# Nanobody edits against a head decoration protein

The target is a head decoration protein from Hyphomicrobiales.

Target sequence: MALNETNTYRPEALLSGTMPVYSEPDTYAVGAVVAANTVVGRVTASKKLVKSVKTASDGSQKPVGIAVADVDASAGDAVGPTYKAGCFNPDGLVIDASFTGDDLRLAFEGTPIFIRKTLNLTTV

Starting nanobody, numbered sequentially along the chain: QLQLVESGGGLVQAGGSMRLSCAASGTTSFDYEGWHRQAPGKQRELVAKIAFGRISYDDSVKGRFTISRDNTKNTVYLQMNSLKVEDTAVYYCAAVDVRRPGSIYWGQGTQVTVSS

Structure prediction before any mutation:
Amino acid sequence: MALNETNTYRPEALLSGTMPVYSEPDTYAVGAVVAANTVVGRVTASKKLVKSVKTASDGSQKPVGIAVADVDASAGDAVGPTYKAGCFNPDGLVIDASFTGDDLRLAFEGTPIFIRKTLNLTTV
Amino acid sequence: QLQLVESGGGLVQAGGSMRLSCAASGTTSFDYEGWHRQAPGKQRELVAKIAFGRISYDDSVKGRFTISRDNTKNTVYLQMNSLKVEDTAVYYCAAVDVRRPGSIYWGQGTQVTVSS
């Protein structure tokens, strides 16, 4: 007899585990257009956020946070809420393809952001 | 690579209509697609956008302009109705590829001139 699996059709939730999250406003550089849950880095010279790309050389290659909401800086710098601490399931994050394997988890080591995959056990 | 090709600009009488087109190549997945304009001596300003699946307009064009997307042609349109002389500007399309969210790609611009 085959069992129906009935409610595992979505990626794991953004949050993984019970660790409280912390967020605060931060400034996204003109040109940055990032979706909610995007891993972001800081441009060293301007101190402003963009999507983190591991192969960048302007400082943003080092992840420092996760966008809480969509941020559209296409017409100028924009302020958006940004996670600075918490435990996050990578399946719920928007991650540049330059981060592979354990790259993202290792990039956040030593920070209050933890990357932990949560098993999706929604079938009975 | 993302490339944007604009068309549809020109001269139109006040009260008239015009449709701008922005054909994209190189990707079909965008975090942002928008129309911006720049009048002589002024800063470039947002006109209309589609960002993360949501449409919004600058207040000066609400009810007169409509942004839309044809996925089969990978093209974004700006339908401009009830045109006013103050709509005269160079119109630029802009897009952000989901793979490069810190990079805005711009078209070359198309002139729209509204005569009274």

All structures and changes in binding described here are computed predictions, and none has been checked by experiment.

## Round 1: R99->K

With R99->K in CDR3, the modelled interface improves greatly over the starting design. Neither arginine nor lysine keeps a steady contact with the target here, and both are positively charged, so this residue's contacts do not explain the gain. The K99 variant becomes the reference, the best design so far and the one on which further edits are made.

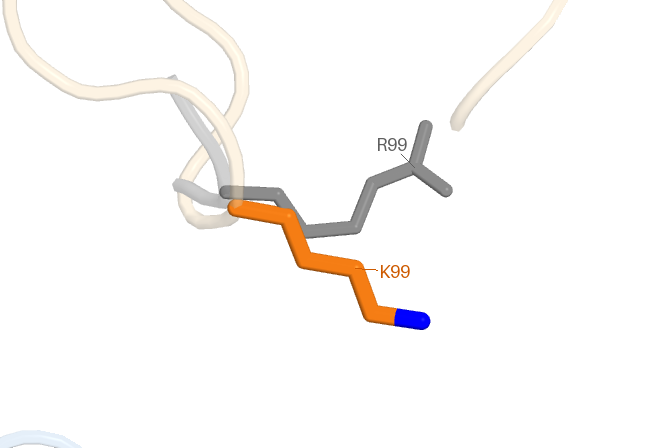
R99->K with the old binder laid onto the new pose, the old side chain gray and the new one orange; target residues, blue in close-ups, are too distant to appear here. Throughout, dashed lines are the polar contacts of just the one model drawn; a bond that most other predictions lack is treated as absent in the text.

## Round 2: P101->S

P101->S in CDR3 is predicted to weaken binding sharply. In the reference, the proline rests against target V50, K51 and V53, whereas the serine variant cannot be placed reliably on the target. Serine offers less nonpolar surface and frees the backbone, so both packing and loop shape may suffer. P101 stays.

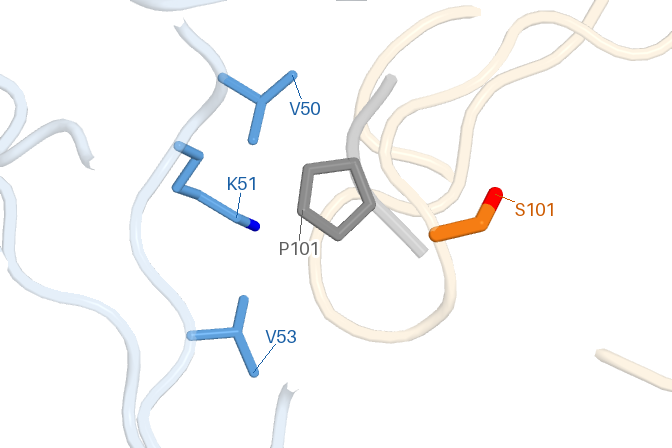
P101->S laid onto the reference pose, beside target V50, K51 and V53.

## Round 3: P101->D

The calculation strongly disfavors P101->D. Aspartate could in principle pair with target K51, but no dependable complex emerges. The edit removes the ring that lies against target V50 and V53 and would bring a charge close to those valines. As with serine, losing proline's rigidity and nonpolar contact is a likely cause, and the reference is unchanged.

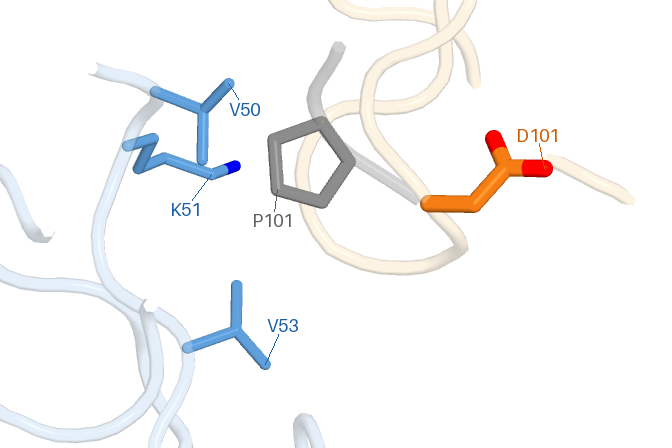
P101->D superposed on the reference pose, with target V50, K51 and V53.

## Round 4: G102->F

G102->F in CDR3 is predicted to be highly damaging. The glycine forms a backbone-to-backbone hydrogen bond with target G31, and with phenylalanine the binding arrangement becomes uncertain. Where the two chains run this close, a bulky ring may be hard to accommodate. The edit is dropped.

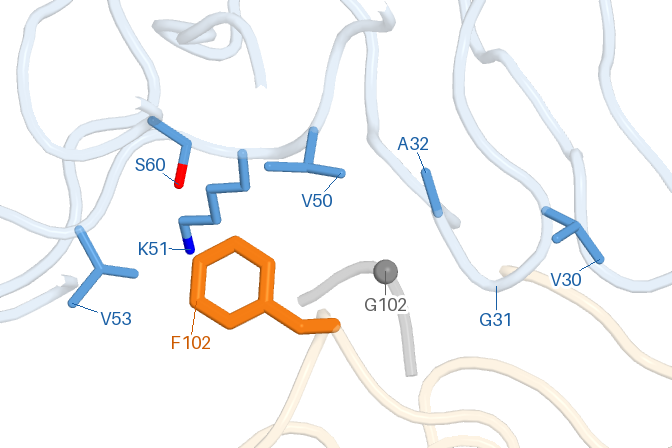
G102->F among target residues including G31, A32, V50, K51 and V53.

## Round 5: V96->H

V96->H, also in CDR3, is far inferior by the score. Valine only grazes target G31 and V33, yet the histidine variant finds no convincing fit. A larger, more polar ring probably suits this small nonpolar spot poorly: a light contact need not mean spare room. The reference keeps V96.

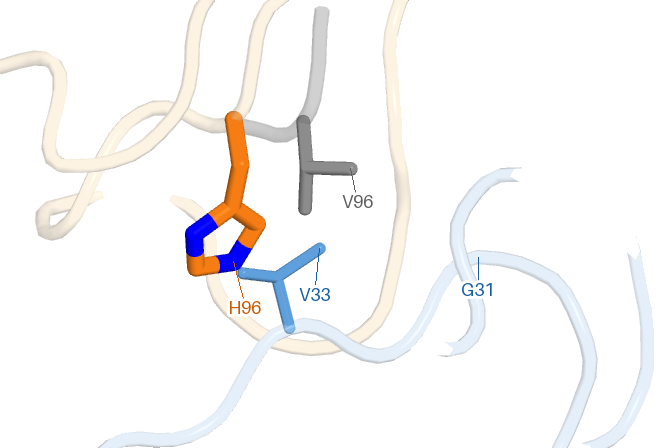
V96->H next to target G31 and V33.

## Round 6: V96->L/G102->N

Together, V96->L/G102->N are predicted to strengthen binding. Binder L96 sits against target V33, which valine only brushed. Binder N102 trades glycine's hydrogen bond to target G31 for one to the backbone of target K51, and also lies against target V50 and K51. An amide is well suited to bonding with exposed backbone without adding charge.

Elsewhere, binder D31 loses a salt bridge to target K51, binder V98 loses its backbone hydrogen bond to the same residue, and binder P101 leaves target V50. The new contacts apparently outweigh these losses, though this round cannot apportion the credit. Both edits join K99 in the new reference.

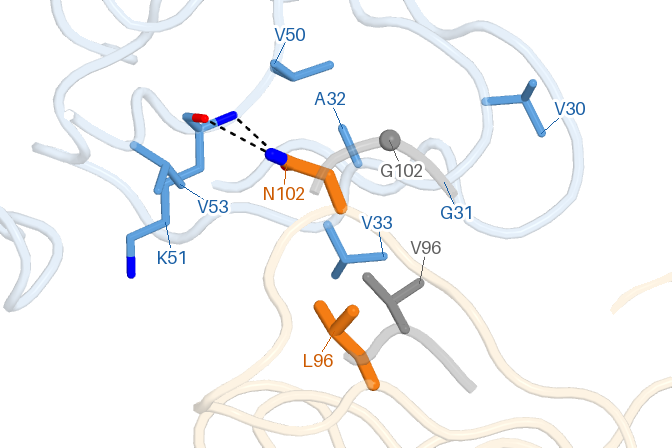
V96->L/G102->N with target residues including G31, V33, V50 and K51.

## Round 7: L96->W/N102->W

The modelled interface deteriorates severely with L96->W/N102->W. The edits replace the leucine against target V33 and the asparagine against target V50 and K51, and no trustworthy pose remains. Two tryptophans may overcrowd this face of CDR3, although either could be responsible alone. Neither is kept.

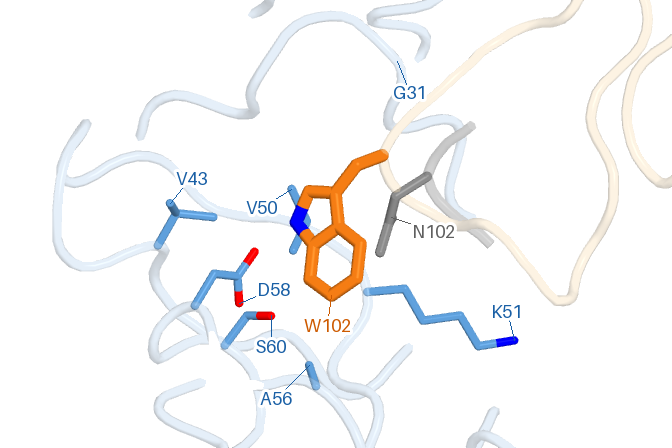
N102->W laid onto the reference pose, with target residues including G31, V50 and K51.

## Round 8: S29->Y/N102->G

S29->Y/N102->G is heavily disfavored by the calculation. Binder S29, in CDR1, has no lasting target contact, while binder N102 touches target V50 and K51 and bonds to the latter's backbone. The variant has no well-defined position on the target. Losing asparagine is the more obvious explanation, but the pair does not separate it from the added tyrosine. The reference stands.

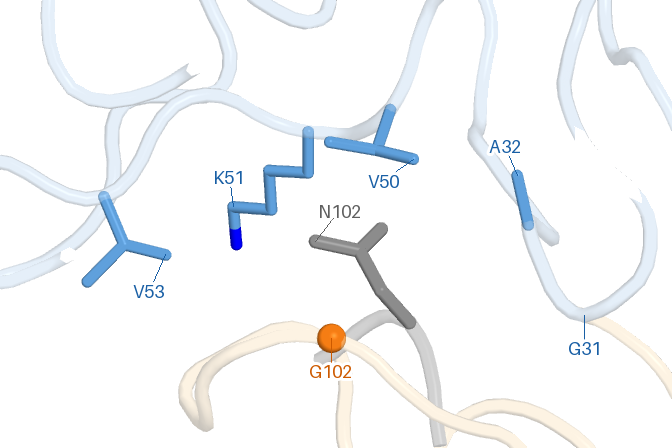
N102->G near target G31, A32, V50, K51 and V53.

## Round 9: N102->G

On its own, N102->G is predicted to weaken binding greatly. Without the side chain that meets target V50 and K51, the complex is again unresolved, so the tyrosine is not needed to explain round 8. This variant also amounts to round 6 with only the leucine edit, which points to asparagine as the source of that gain. N102 is retained.

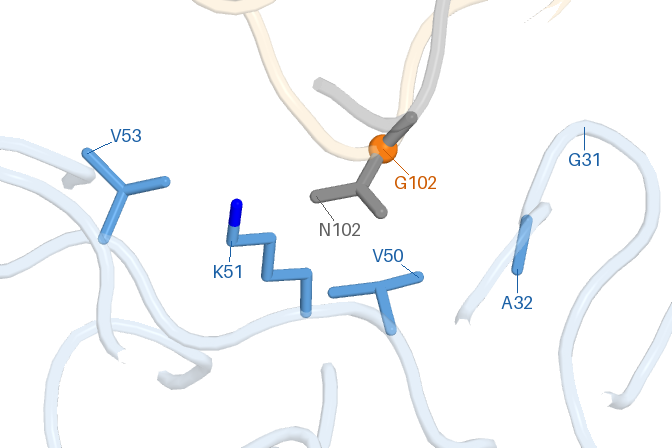
The single edit N102->G, with target G31, A32, V50, K51 and V53.

## Round 10: N102->S/I104->V

By the score, N102->S/I104->V is much inferior to the reference. Binder I104, in CDR3, normally covers target G31 and S74, while binder N102 reaches the backbone of target K51. Both replacements keep the general chemistry but shorten the side chain, and the model cannot settle on a pose. Lost reach at either position could account for this, and both edits are set aside.

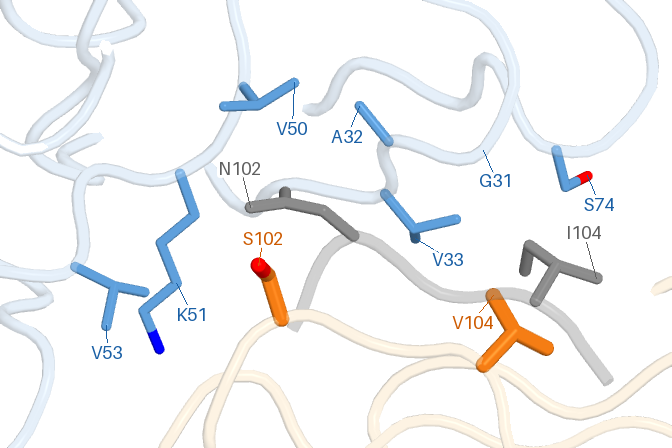
N102->S/I104->V with target residues including G31, V50, K51 and S74.

## Round 11: Y32->D

Y32->D in CDR1 is predicted to be very damaging. Tyrosine does two jobs, lying against target V33 and S74 and hydrogen bonding to that serine. The aspartate variant yields no reliable complex, plausibly because a short, charged side chain supplies neither the ring's surface nor its reach. Y32 remains.

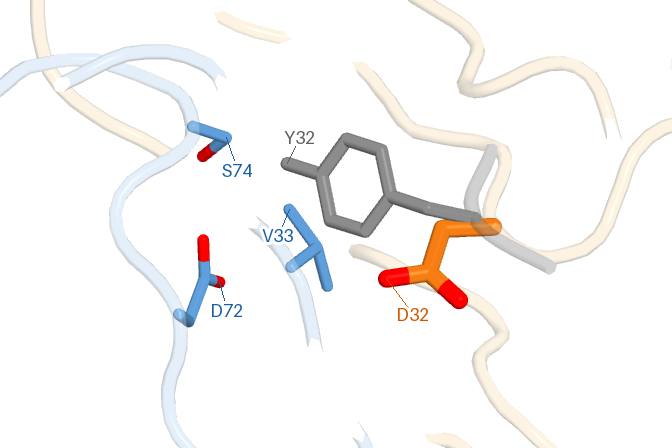
Y32->D laid onto the reference pose, beside target V33, D72 and S74.

## Round 12: L96->F

With L96->F, the modelled interface deteriorates steeply. Leucine fits against target V33, but phenylalanine leaves the binder's placement in doubt. Since both are hydrophobic, size or shape is the likelier problem, in keeping with the histidine and tryptophan variants at this position. The edit is not carried forward.

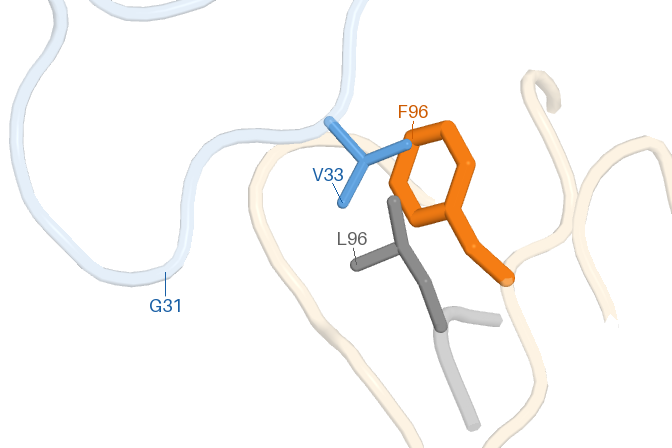
L96->F beside target G31 and V33.

## Round 13: R54->Y

The calculation disfavors R54->Y in CDR2 by a wide margin. Arginine forms a salt bridge with target D70, which neutral tyrosine cannot reproduce, and the variant lacks a credible pose. This suggests that the charge pair helps hold CDR2 on the target. R54 stays.

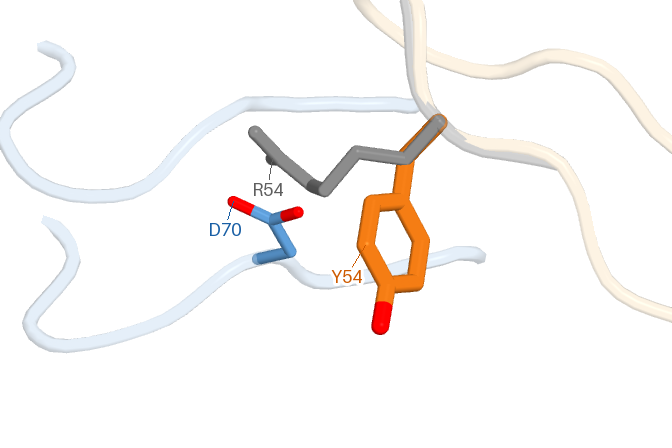
R54->Y superposed on the reference pose, with target D70.

## Round 14: N102->I/I104->Y

A large loss of binding is predicted for N102->I/I104->Y. Isoleucine at 102 has no side-chain group to bond with the backbone of target K51, and tyrosine at 104 brings a large ring to the spot beside target G31 and S74. The resulting complex is too uncertain to interpret, and either edit or both may be the cause. The reference is unchanged.

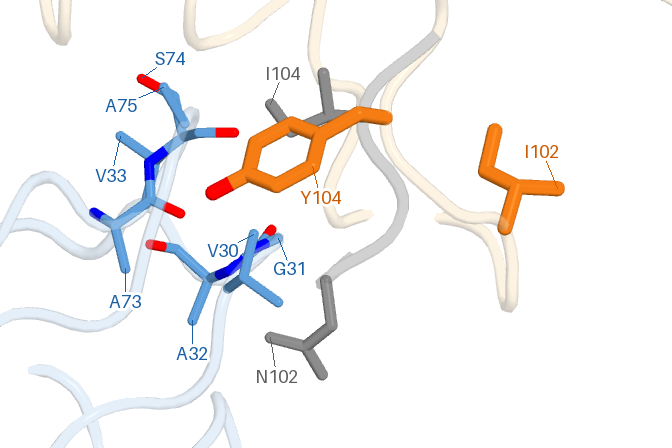
N102->I/I104->Y laid onto the reference pose, with target residues including G31, V33 and S74.

## Round 15: K49->N/F52->K

K49->N/F52->K in CDR2 is far inferior by the score. In the reference, binder K49 forms a salt bridge with target D72, and binder F52 lies across target V33, V34 and A35. The variant docks in no dependable way. It removes a charge from an ion pair and introduces one at a nonpolar patch; each seems costly, but their effects are not separated. Neither edit is kept.

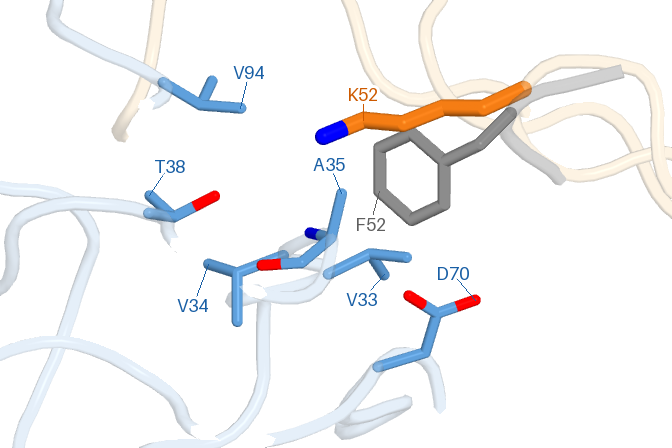
F52->K laid onto the reference pose, with target residues including V33, V34, A35 and D70.

## Round 16: D31->H

D31->H in CDR1 is predicted to weaken binding, though less drastically than the preceding pair. Binder D31 has no persistent target contact in this reference. Histidine adds a hydrogen bond to the backbone of target V33, and binder H36, in the framework, comes to rest on target S74 and A75. These gains do not explain the decline, and they show that added contacts need not mean a better design. D31 is retained.

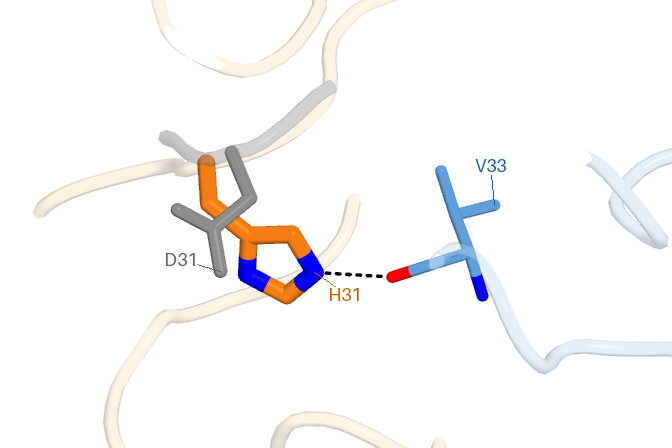
D31->H next to target V33.

## Round 17: L96->V

L96->V is predicted to be advantageous. The restored valine keeps the contact that leucine made with target V33, and binder H36 gains packing against target S74 and A75. The smaller side chain may let the binder seat more comfortably when N102 is present. The same H36 contacts accompany a decline in round 16, however, so they are no guarantee of a gain. This variant becomes the reference.

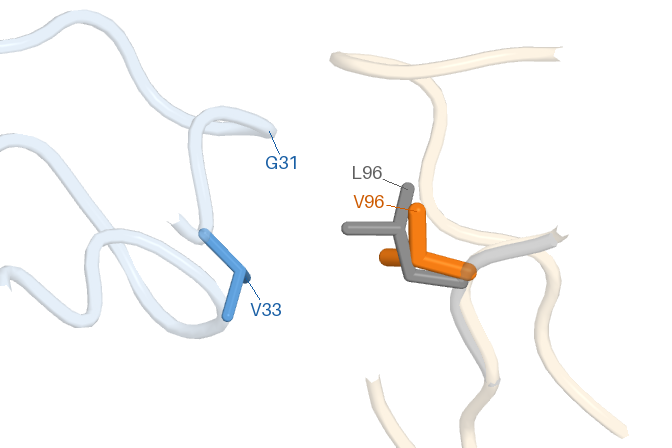
L96->V with target G31 and V33.

## The resulting design: R99->K/G102->N

The round 17 variant is the best of the series and is far superior to the start by the score. With position 96 back to valine, it differs from the start only by R99->K/G102->N, and its interface is predicted with confidence.

Final sequence: QLQLVESGGGLVQAGGSMRLSCAASGTTSFDYEGWHRQAPGKQRELVAKIAFGRISYDDSVKGRFTISRDNTKNTVYLQMNSLKVEDTAVYYCAAVDVKRPNSIYWGQGTQVTVSS

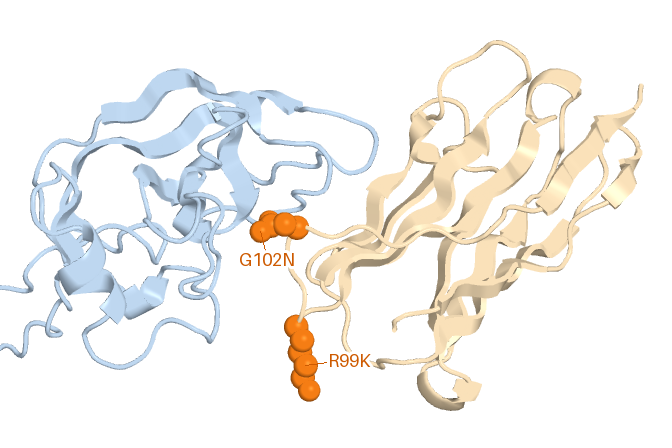
The whole final complex, with the target pale blue, the binder pale orange and the side chains changed by R99->K/G102->N as orange spheres.

## What this target wants from a binder

The predictions favor a binder that covers the nonpolar loop around target V33 and pairs with the nearby aspartates. Aromatic side chains supply much of that cover: binder F52 spans target V33 to A35, and binder Y32 links target V33 and S74. Positive side chains at binder K49 and R54 meet target D72 and D70, respectively. Binder I104 adds aliphatic packing at target G31 and S74, and binder H36 touches target S74 and A75. Single edits support Y32 and R54, whereas K49, F52 and I104 are changed only in pairs and H36 is untested.

At the strand carrying target V50 and K51, the calculation favors proline at binder position 101 and asparagine, with its hydrogen bond to the target backbone, at 102. It prefers a compact valine to leucine at binder position 96, and lysine to arginine at 99 for reasons the contacts leave open.

The binder edits to avoid, on these predictions, are rings at 96 or 102, a return to glycine at 102, serine or aspartate at 101, aspartate at 32, histidine at 31, and tyrosine in place of the positive charge at 54.